The target is a ref(2)P-like protein from the fruit fly Anastrepha ludens, possibly a single domain of it, and the binder is a nanobody (VHH).

Target sequence: MTPLKITFANAIRKLNFYIRNRPQDYECLKQQLDYHLFGRRNLPKCELELYWIDQDSDEIYVLNSDDYIVFQYKCGAEGHLFAVPKAVKNEGKET

Starting nanobody: QVQLVESGGGLVQAGGSLRLSCAASGSIFKIVYMGWYRQAPGKQREVVATSLLNGTTNYADSVKGRFTISRDNDKNTVDLQMNNLKPEDTADYYCRALTEDRGGDFYSYWGQGTQVTVSS

Co-folded model of the target and the binder:
């Protein structure tokens, strides 16, 4: 049983919690984040940017299934992902 | 360039066993991940079992205690031993690998699949 630590932060709040059973793939990860943030915590639903911090203190984004596998390989037993609301400027949202 | 070829699928009675194998070939420096996925007709593809080079293994809840993943890093193979098979295990089974090159870049590959049918 391998947990995953999540830090969610927006301009007002910062939340830390654990997903007890680390999601095995990216789709499961997204479902668990939706449940914990927008379900249980009742935060306004939004698109999320996900990233982790590597050994060089760089932000490494998780955009797809391959990125999540790399994260799992690199982080080992002590995984920590950061979730932030996606920037207001999304493709197709500005005219 | 890497190719993955699955084998070992077939028709088996409920309660029976099968062993799937996936062999990776081509220009391989390091395989950091190998895993088994499955897709039943009309369903989304799901992860079954995974093995990271760092020793971490994981199983879907539906197969825990029945399926065992194992790797042979010398042969670049991953096997899935499937015991006590049930009709709901009927699916196409796919192998997936993530490789790392000498420069630290990662590449993802999928096999073409092998069919498993479990009859009652």
């Amino acid at each position: 049983m391998t947990p995953l630590k999540i830090t969610f932060a927006n301009a007002i709040r910062k939340l830390n919690f654990y997903i007890r059973n680390r999601p095995q793939d990216y789709e499961c990860l997204k479902q668990q984040l939706d449940y914990h943030l927008f379900g249980r915590r009742n935060l306004p639903k939004c698109e999320l940017e996900l990233y982790w911090i590597d050994q060089d203190s760089d932000e490494i984004y998780v955009l797809n299934s391959d990125d999540y596998i790399v994260f799992q390989y690199k982080c080992g037993a002590e995984g920590h992902l950061f979730a932030v609301p996606k920037a207001v400027k999304n493709e197709g949202k500005e005219t | 360039q890497v190719q993955l070829v699955e084998s070992g699928g077939g028709l088996v009675q409920a309660g029976g066993s099968l062993r799937l194998s996936c062999a990776a070939s081509g220009s391989i420096f390091k395989i950091v991940y190998m895993g088994w996925y499955r897709q039943a007709p009309g369903k989304q593809r799901e992860v079954v079992a995974t093995s990271l080079l760092n020793g971490t293994t994981n199983y879907a809840d539906s197969v825990k205690g029945r399926f065992t993943i194992s790797r042979d890093n010398d042969k670049n193979t991953v096997d899935l031993q499937m015991n006590n098979l049930k009709p709901e295990d009927t699916a196409d089974y796919y192998c997936r690998a993530l490789t790392e090159d000498r420069g630290g870049d990662f590449y993802s590959y999928w096999g073409q699949g092998t069919q498993v049918t479990v009859s009652s």

The site on the target combines a helical stretch (Ser65, Asp66, Ile69, Val70, Gln72, Tyr73 and Lys74) with loop residues Gln24 and Asp25. Numbering is sequential along each chain and follows no antibody scheme. All structures and effects on binding here are computed, not measured. Each trial makes substitutions in the template, meaning the best nanobody so far, initially the starting design.

## Trial 1: positions 32 and 59

Val32→Met + Tyr59→Asn changes a CDR1 valine resting against target Tyr73 and a CDR2 tyrosine whose backbone hydrogen-bonds to target Gln24. The variant is predicted to bind far worse and is dropped. It has no reliable modelled placement on the target, so contacts cannot show which substitution is responsible.

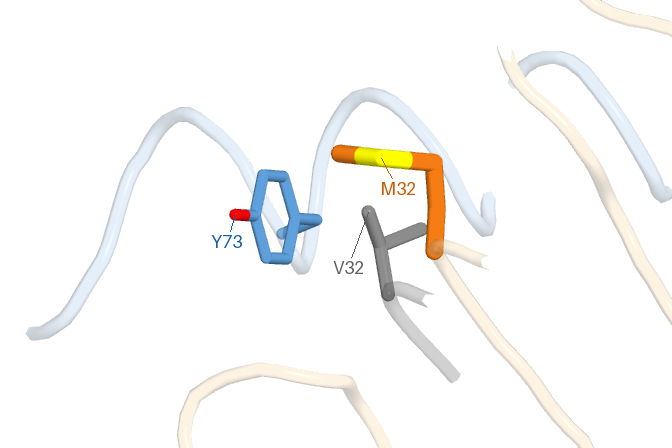
Val32→Met beside target Tyr73, with the old side chain in gray, the new one in orange and the target in blue. The close-ups each come from a single predicted structure, whose polar contacts are dashed; a bond that most other predictions lack is treated as absent in the text.

## Trial 2: position 33

Tyr33→Asp replaces a CDR1 ring that lies against target Ile69. Predicted affinity falls sharply, and Tyr33 stays. The new geometry is uncertain, but a short, charged carboxylate is probably a poor cover for an isoleucine.

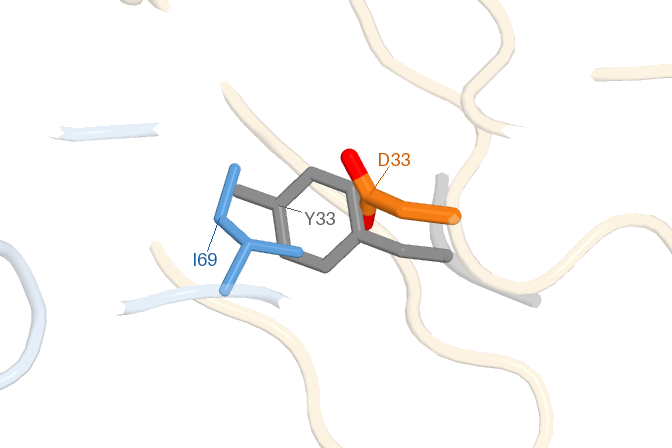
Tyr33→Asp beside target Ile69.

## Trial 3: positions 53 and 106

Leu53→Asn + Phe106→Leu alters a CDR2 leucine that only grazes target Tyr73 and a CDR3 ring seated on target Val70 and Tyr73. The result is a large predicted loss, so the template stands. No dependable complex emerges. Losing the ring may matter, though its effect cannot be separated from that of Asn53.

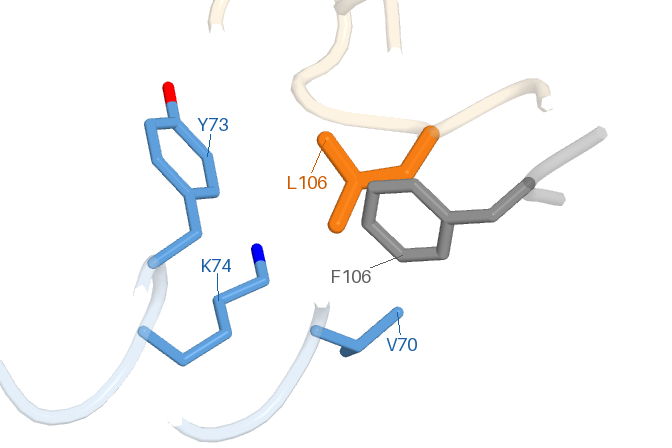
Phe106→Leu with target Val70, Tyr73 and Lys74.

## Trial 4: positions 32 and 100

In Val32→Trp + Glu100→Tyr, the old valine contacts target Tyr73, while the CDR3 glutamate just brushes target Tyr73 and Lys74. The pair is expected to hurt badly and is discarded. The binding mode is unresolved; two bulky rings may crowd the space around Tyr73.

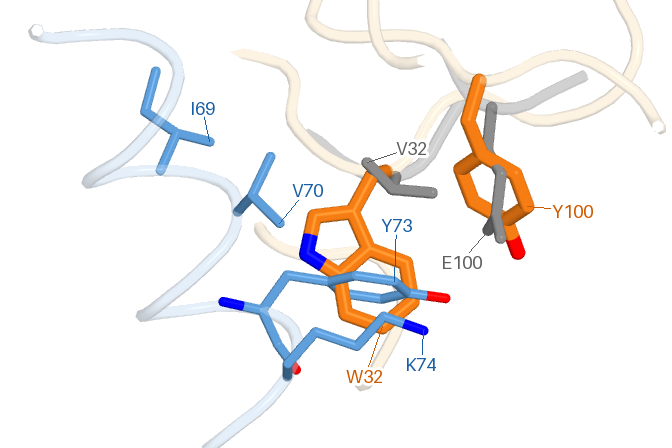
Val32→Trp + Glu100→Tyr laid onto the template's pose, with target Ile69, Val70, Tyr73 and Lys74.

## Trial 5: positions 98 and 106

Leu98→Pro + Phe106→Tyr changes two CDR3 residues, the leucine touching target Asp66 and Ile69 and the phenylalanine touching target Val70 and Tyr73. This is predicted to destabilize the complex severely and is not kept. The model gives no trustworthy contacts. Proline restricts the backbone and could distort CDR3, but it is not tested alone.

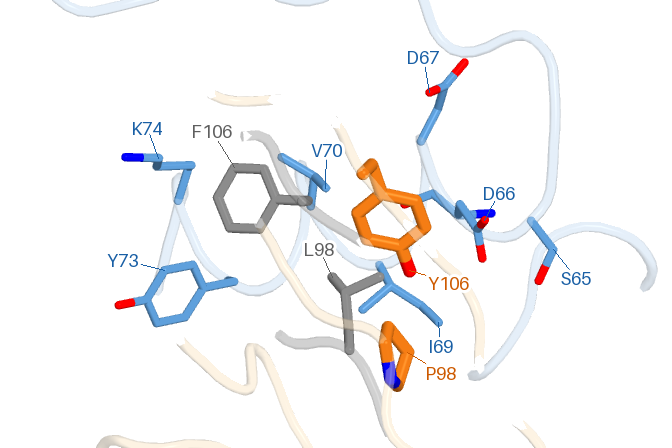
Leu98→Pro + Phe106→Tyr laid onto the template's pose, near target Asp66, Ile69, Val70 and Tyr73.

## Trial 6: positions 32 and 59

Val32→Asp + Tyr59→Ile revisits the valine on target Tyr73 and the tyrosine bonded through its backbone to target Gln24. Predicted affinity falls steeply, leaving the template unchanged. The nanobody cannot be placed with confidence. Burying a charge against an aromatic ring is one plausible cost, and Ile59 may add another.

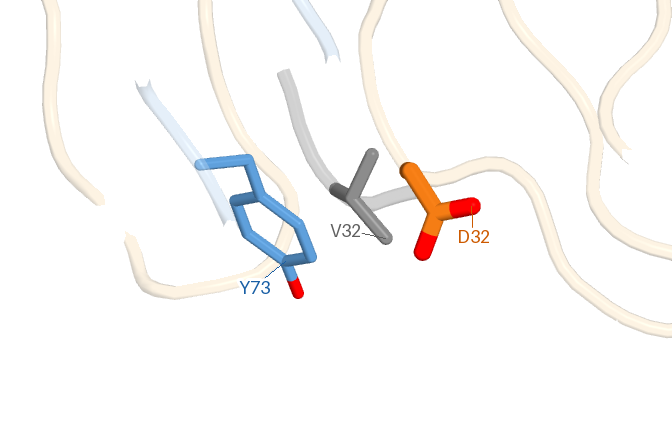
Val32→Asp beside target Tyr73.

## Trial 7: position 106

Phe106→Gly removes the side chain covering target Val70 and Tyr73. This variant is predicted to bind much worse, so Phe106 remains. Although no clear pose results, the single substitution suggests that the ring supplies important packing, or that glycine leaves CDR3 too flexible.

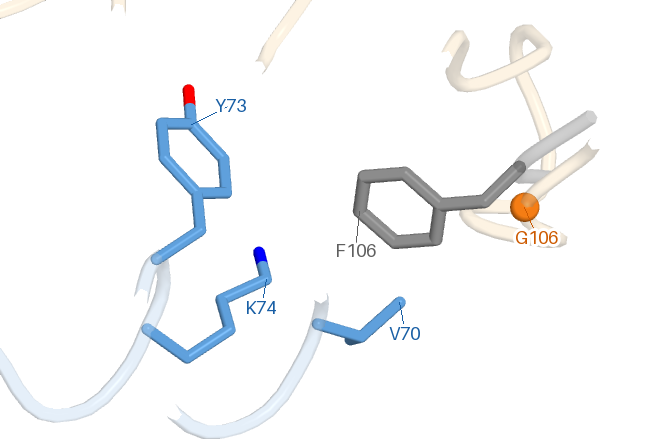
Phe106→Gly laid onto the template's pose, with target Val70, Tyr73 and Lys74.

## Trial 8: position 32

Val32→Thr swaps a methyl for a hydroxyl on the residue next to target Tyr73. A large predicted loss follows, and valine stays. The modelled arrangement is unreliable, but the two side chains are so alike in shape that added polarity is the likely problem.

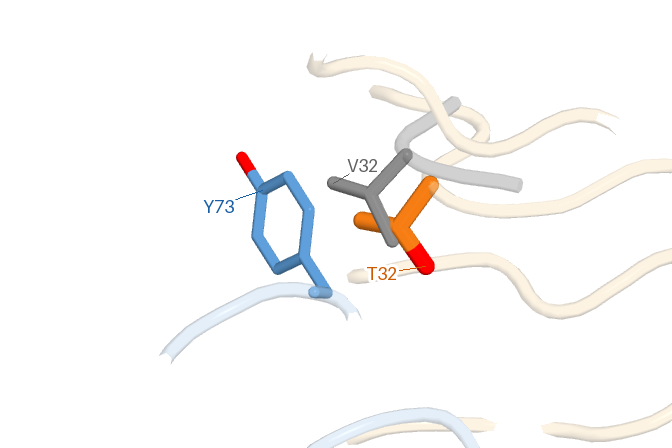
Val32→Thr beside target Tyr73.

## Trial 9: positions 32 and 98

Val32→Leu + Leu98→Phe enlarges the residue against target Tyr73 and the one against target Asp66 and Ile69. The combination is predicted to destabilize the complex greatly and is set aside. Its contacts cannot be read reliably. Both new residues are hydrophobic, so size or shape may be at fault at one or both positions.

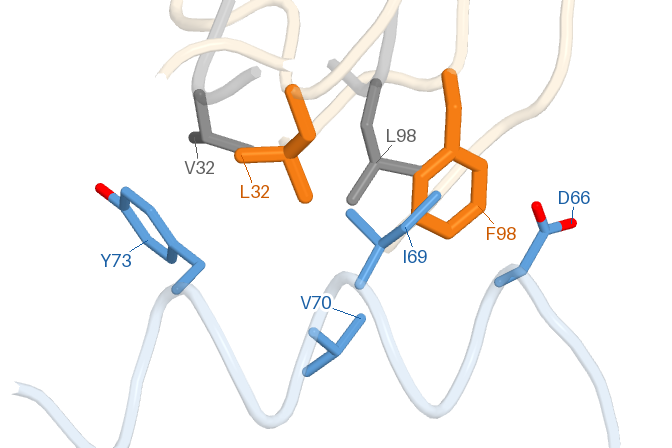
Val32→Leu + Leu98→Phe with target Asp66, Ile69, Val70 and Tyr73.

## Trial 10: position 52

Leu52→Thr changes a CDR2 leucine that leans on target Gln72 and Tyr73. It is expected to hurt considerably and is not adopted. There is no convincing model of the complex, but the shorter, more polar threonine probably covers less of the helix.

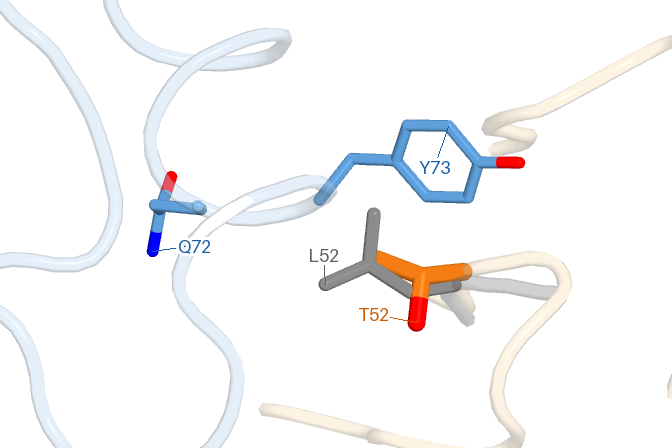
Leu52→Thr with target Gln72 and Tyr73.

## Trial 11: position 52

Leu52→Phe puts a ring in place of the same leucine on target Gln72 and Tyr73. The variant is predicted to bind better and becomes the template. Phe52 keeps both contacts and also reaches target Ile69, while the backbone of nanobody framework residue Ala60 gains a hydrogen bond to target Gln24. The broad, flat ring likely fills this part of the interface more completely.

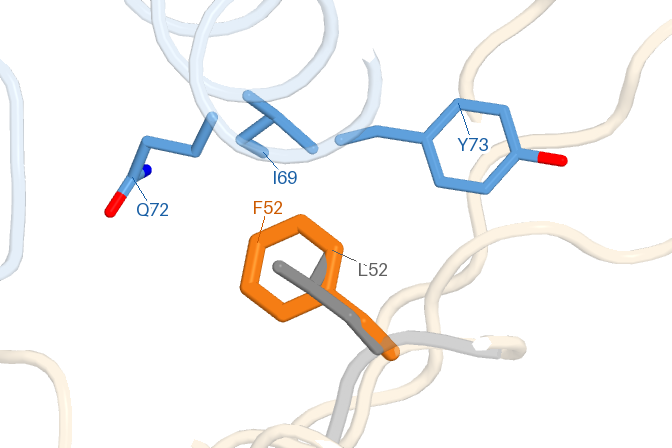
Leu52→Phe with target Ile69, Gln72 and Tyr73.

## Trial 12: positions 54 and 57

Asn54→Gln + Thr57→Ile changes two CDR2 residues. In the current template, Asn54 only skims target Tyr73 and Thr57 has no consistent target contact. Predicted affinity rises, and both substitutions carry forward.

Gln54 lies against Tyr73 and hydrogen-bonds to its backbone. Ile57 still lacks a regular partner, and the bond from nanobody Ala60 to target Gln24 disappears. Glutamine's extra methylene plausibly brings its amide within reach, though an indirect effect of Ile57 cannot be excluded.

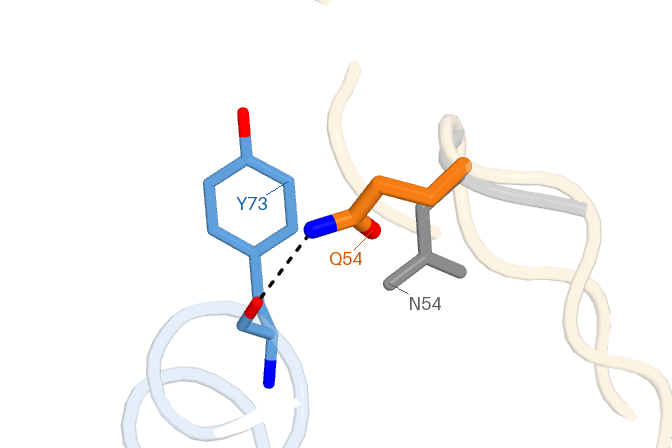
Asn54→Gln beside target Tyr73.

## Trial 13: positions 58 and 98

Asn58→Ser + Leu98→Met replaces a CDR2 asparagine that at this stage makes no lasting target contact, along with the leucine on target Asp66 and Ile69. The pair is a predicted gain and enters the template.

Ser58 touches and hydrogen-bonds to target Gln24, and Met98 adds target Val70 to the leucine's contacts. Nanobody Val47 also settles against Gln24, whose hydrogen bond to the nanobody backbone shifts from Tyr59 to Ala60. The small serine may let Gln24 sit closer, and flexible methionine may follow the helix better. Either or both could account for the gain.

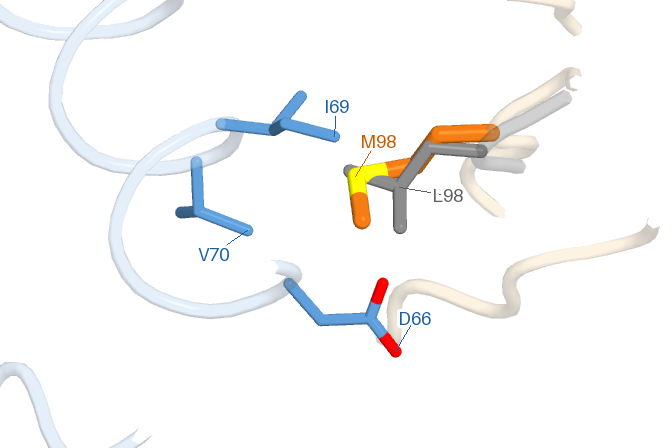
Leu98→Met with target Asp66, Ile69 and Val70.

## Trial 14: position 106

Phe106→Tyr adds a hydroxyl to the ring that now contacts target Val70, Tyr73 and Lys74. Predicted binding is essentially unchanged, and the template keeps phenylalanine. Tyr106 holds Val70 and Tyr73 but loses Lys74, suggesting that the first two contacts matter most. This also points toward Pro98 as the trouble in trial 5, although that template differs.

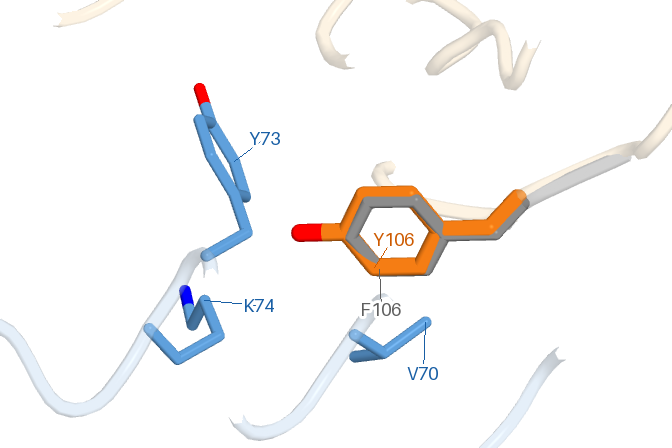
Phe106→Tyr with target Val70, Tyr73 and Lys74.

## Trial 15: position 52

Phe52→Ser exchanges the ring spanning target Ile69, Gln72 and Tyr73 for a small polar group. The predicted loss is large, and Phe52 stays. Ser52 makes no persistent target contact. Nanobody Ser58 and Arg96 also stop packing against target Gln24 and Ile69, respectively. New hydrogen bonds, from the nanobody's Tyr59 backbone to Gln24 and from its Glu100 to Tyr73, apparently cannot replace the lost hydrophobic surface.

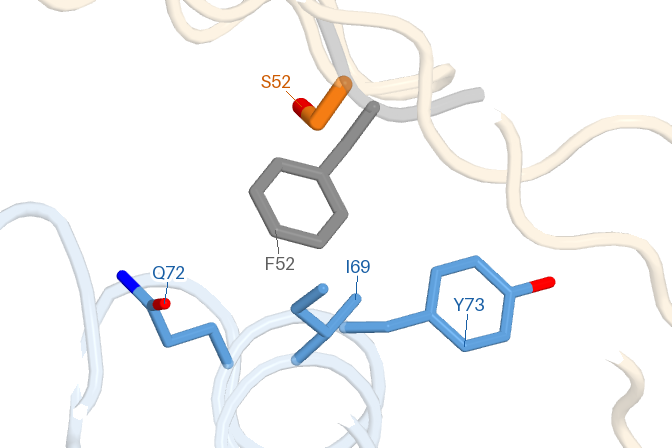
Phe52→Ser with target Ile69, Gln72 and Tyr73.

## Trial 16: positions 54 and 98

Gln54→Asn + Met98→Ile changes the glutamine bonded to the backbone of target Tyr73 and the methionine lying across target Asp66, Ile69 and Val70. The variant is predicted to bind worse and is not retained. Asn54 scarcely reaches Tyr73, Ile98 contacts only Ile69, and nanobody Ala60 loses its bond to target Gln24. Shorter reach is a likely cause, but each substitution's share is unknown.

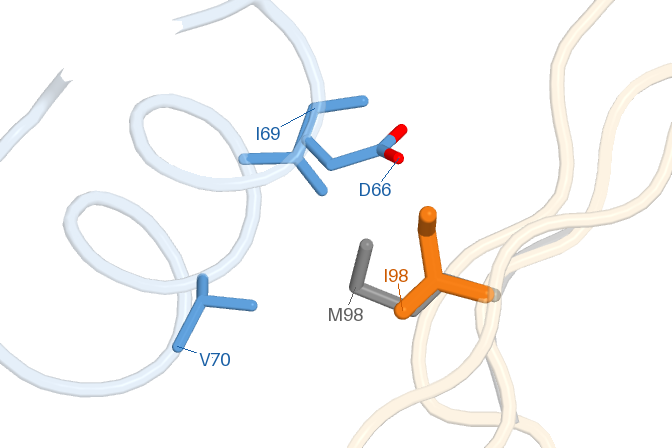
Met98→Ile with target Asp66, Ile69 and Val70.

## The resulting design

The best design carries Leu52→Phe + Asn54→Gln + Thr57→Ile + Asn58→Ser + Leu98→Met. It is predicted to bind far better than the starting nanobody, with a confidently modelled interface.

Final sequence: QVQLVESGGGLVQAGGSLRLSCAASGSIFKIVYMGWYRQAPGKQREVVATSFLQGTISYADSVKGRFTISRDNDKNTVDLQMNNLKPEDTADYYCRAMTEDRGGDFYSYWGQGTQVTVSS

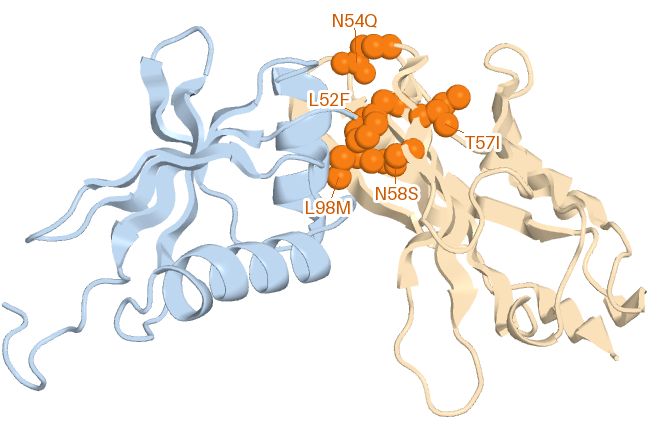
The final complex, with the target in pale blue, the nanobody in pale orange and side chains that differ from the start as orange spheres.

The predictions favor a binder that covers target Ile69, Val70 and Tyr73 with well-fitted hydrophobic side chains. On the nanobody, that means phenylalanine at 52, phenylalanine or tyrosine at 106, tyrosine at 33 and compact valine at 32. Flexible methionine at 98 also appears suitable, though it is tested only in pairs.

Polar contacts surround this core. Nanobody Arg96 forms a salt bridge with target Asp66 and a hydrogen bond with target Ser65, and nanobody Ser108 also bonds to Asp66; neither position is varied. Nanobody Gln54 reaches the backbone of target Tyr73, while nanobody Ser58 joins Val47 and Ala60 around target Gln24. The evidence for Gln54 and Ser58 likewise comes from paired substitutions.

The predictions disfavor small polar residues at 52, added polarity at 32, aspartate at 33 and glycine at 106. Less certainly, they also argue against extra bulk at 32 and against proline, phenylalanine or isoleucine at 98.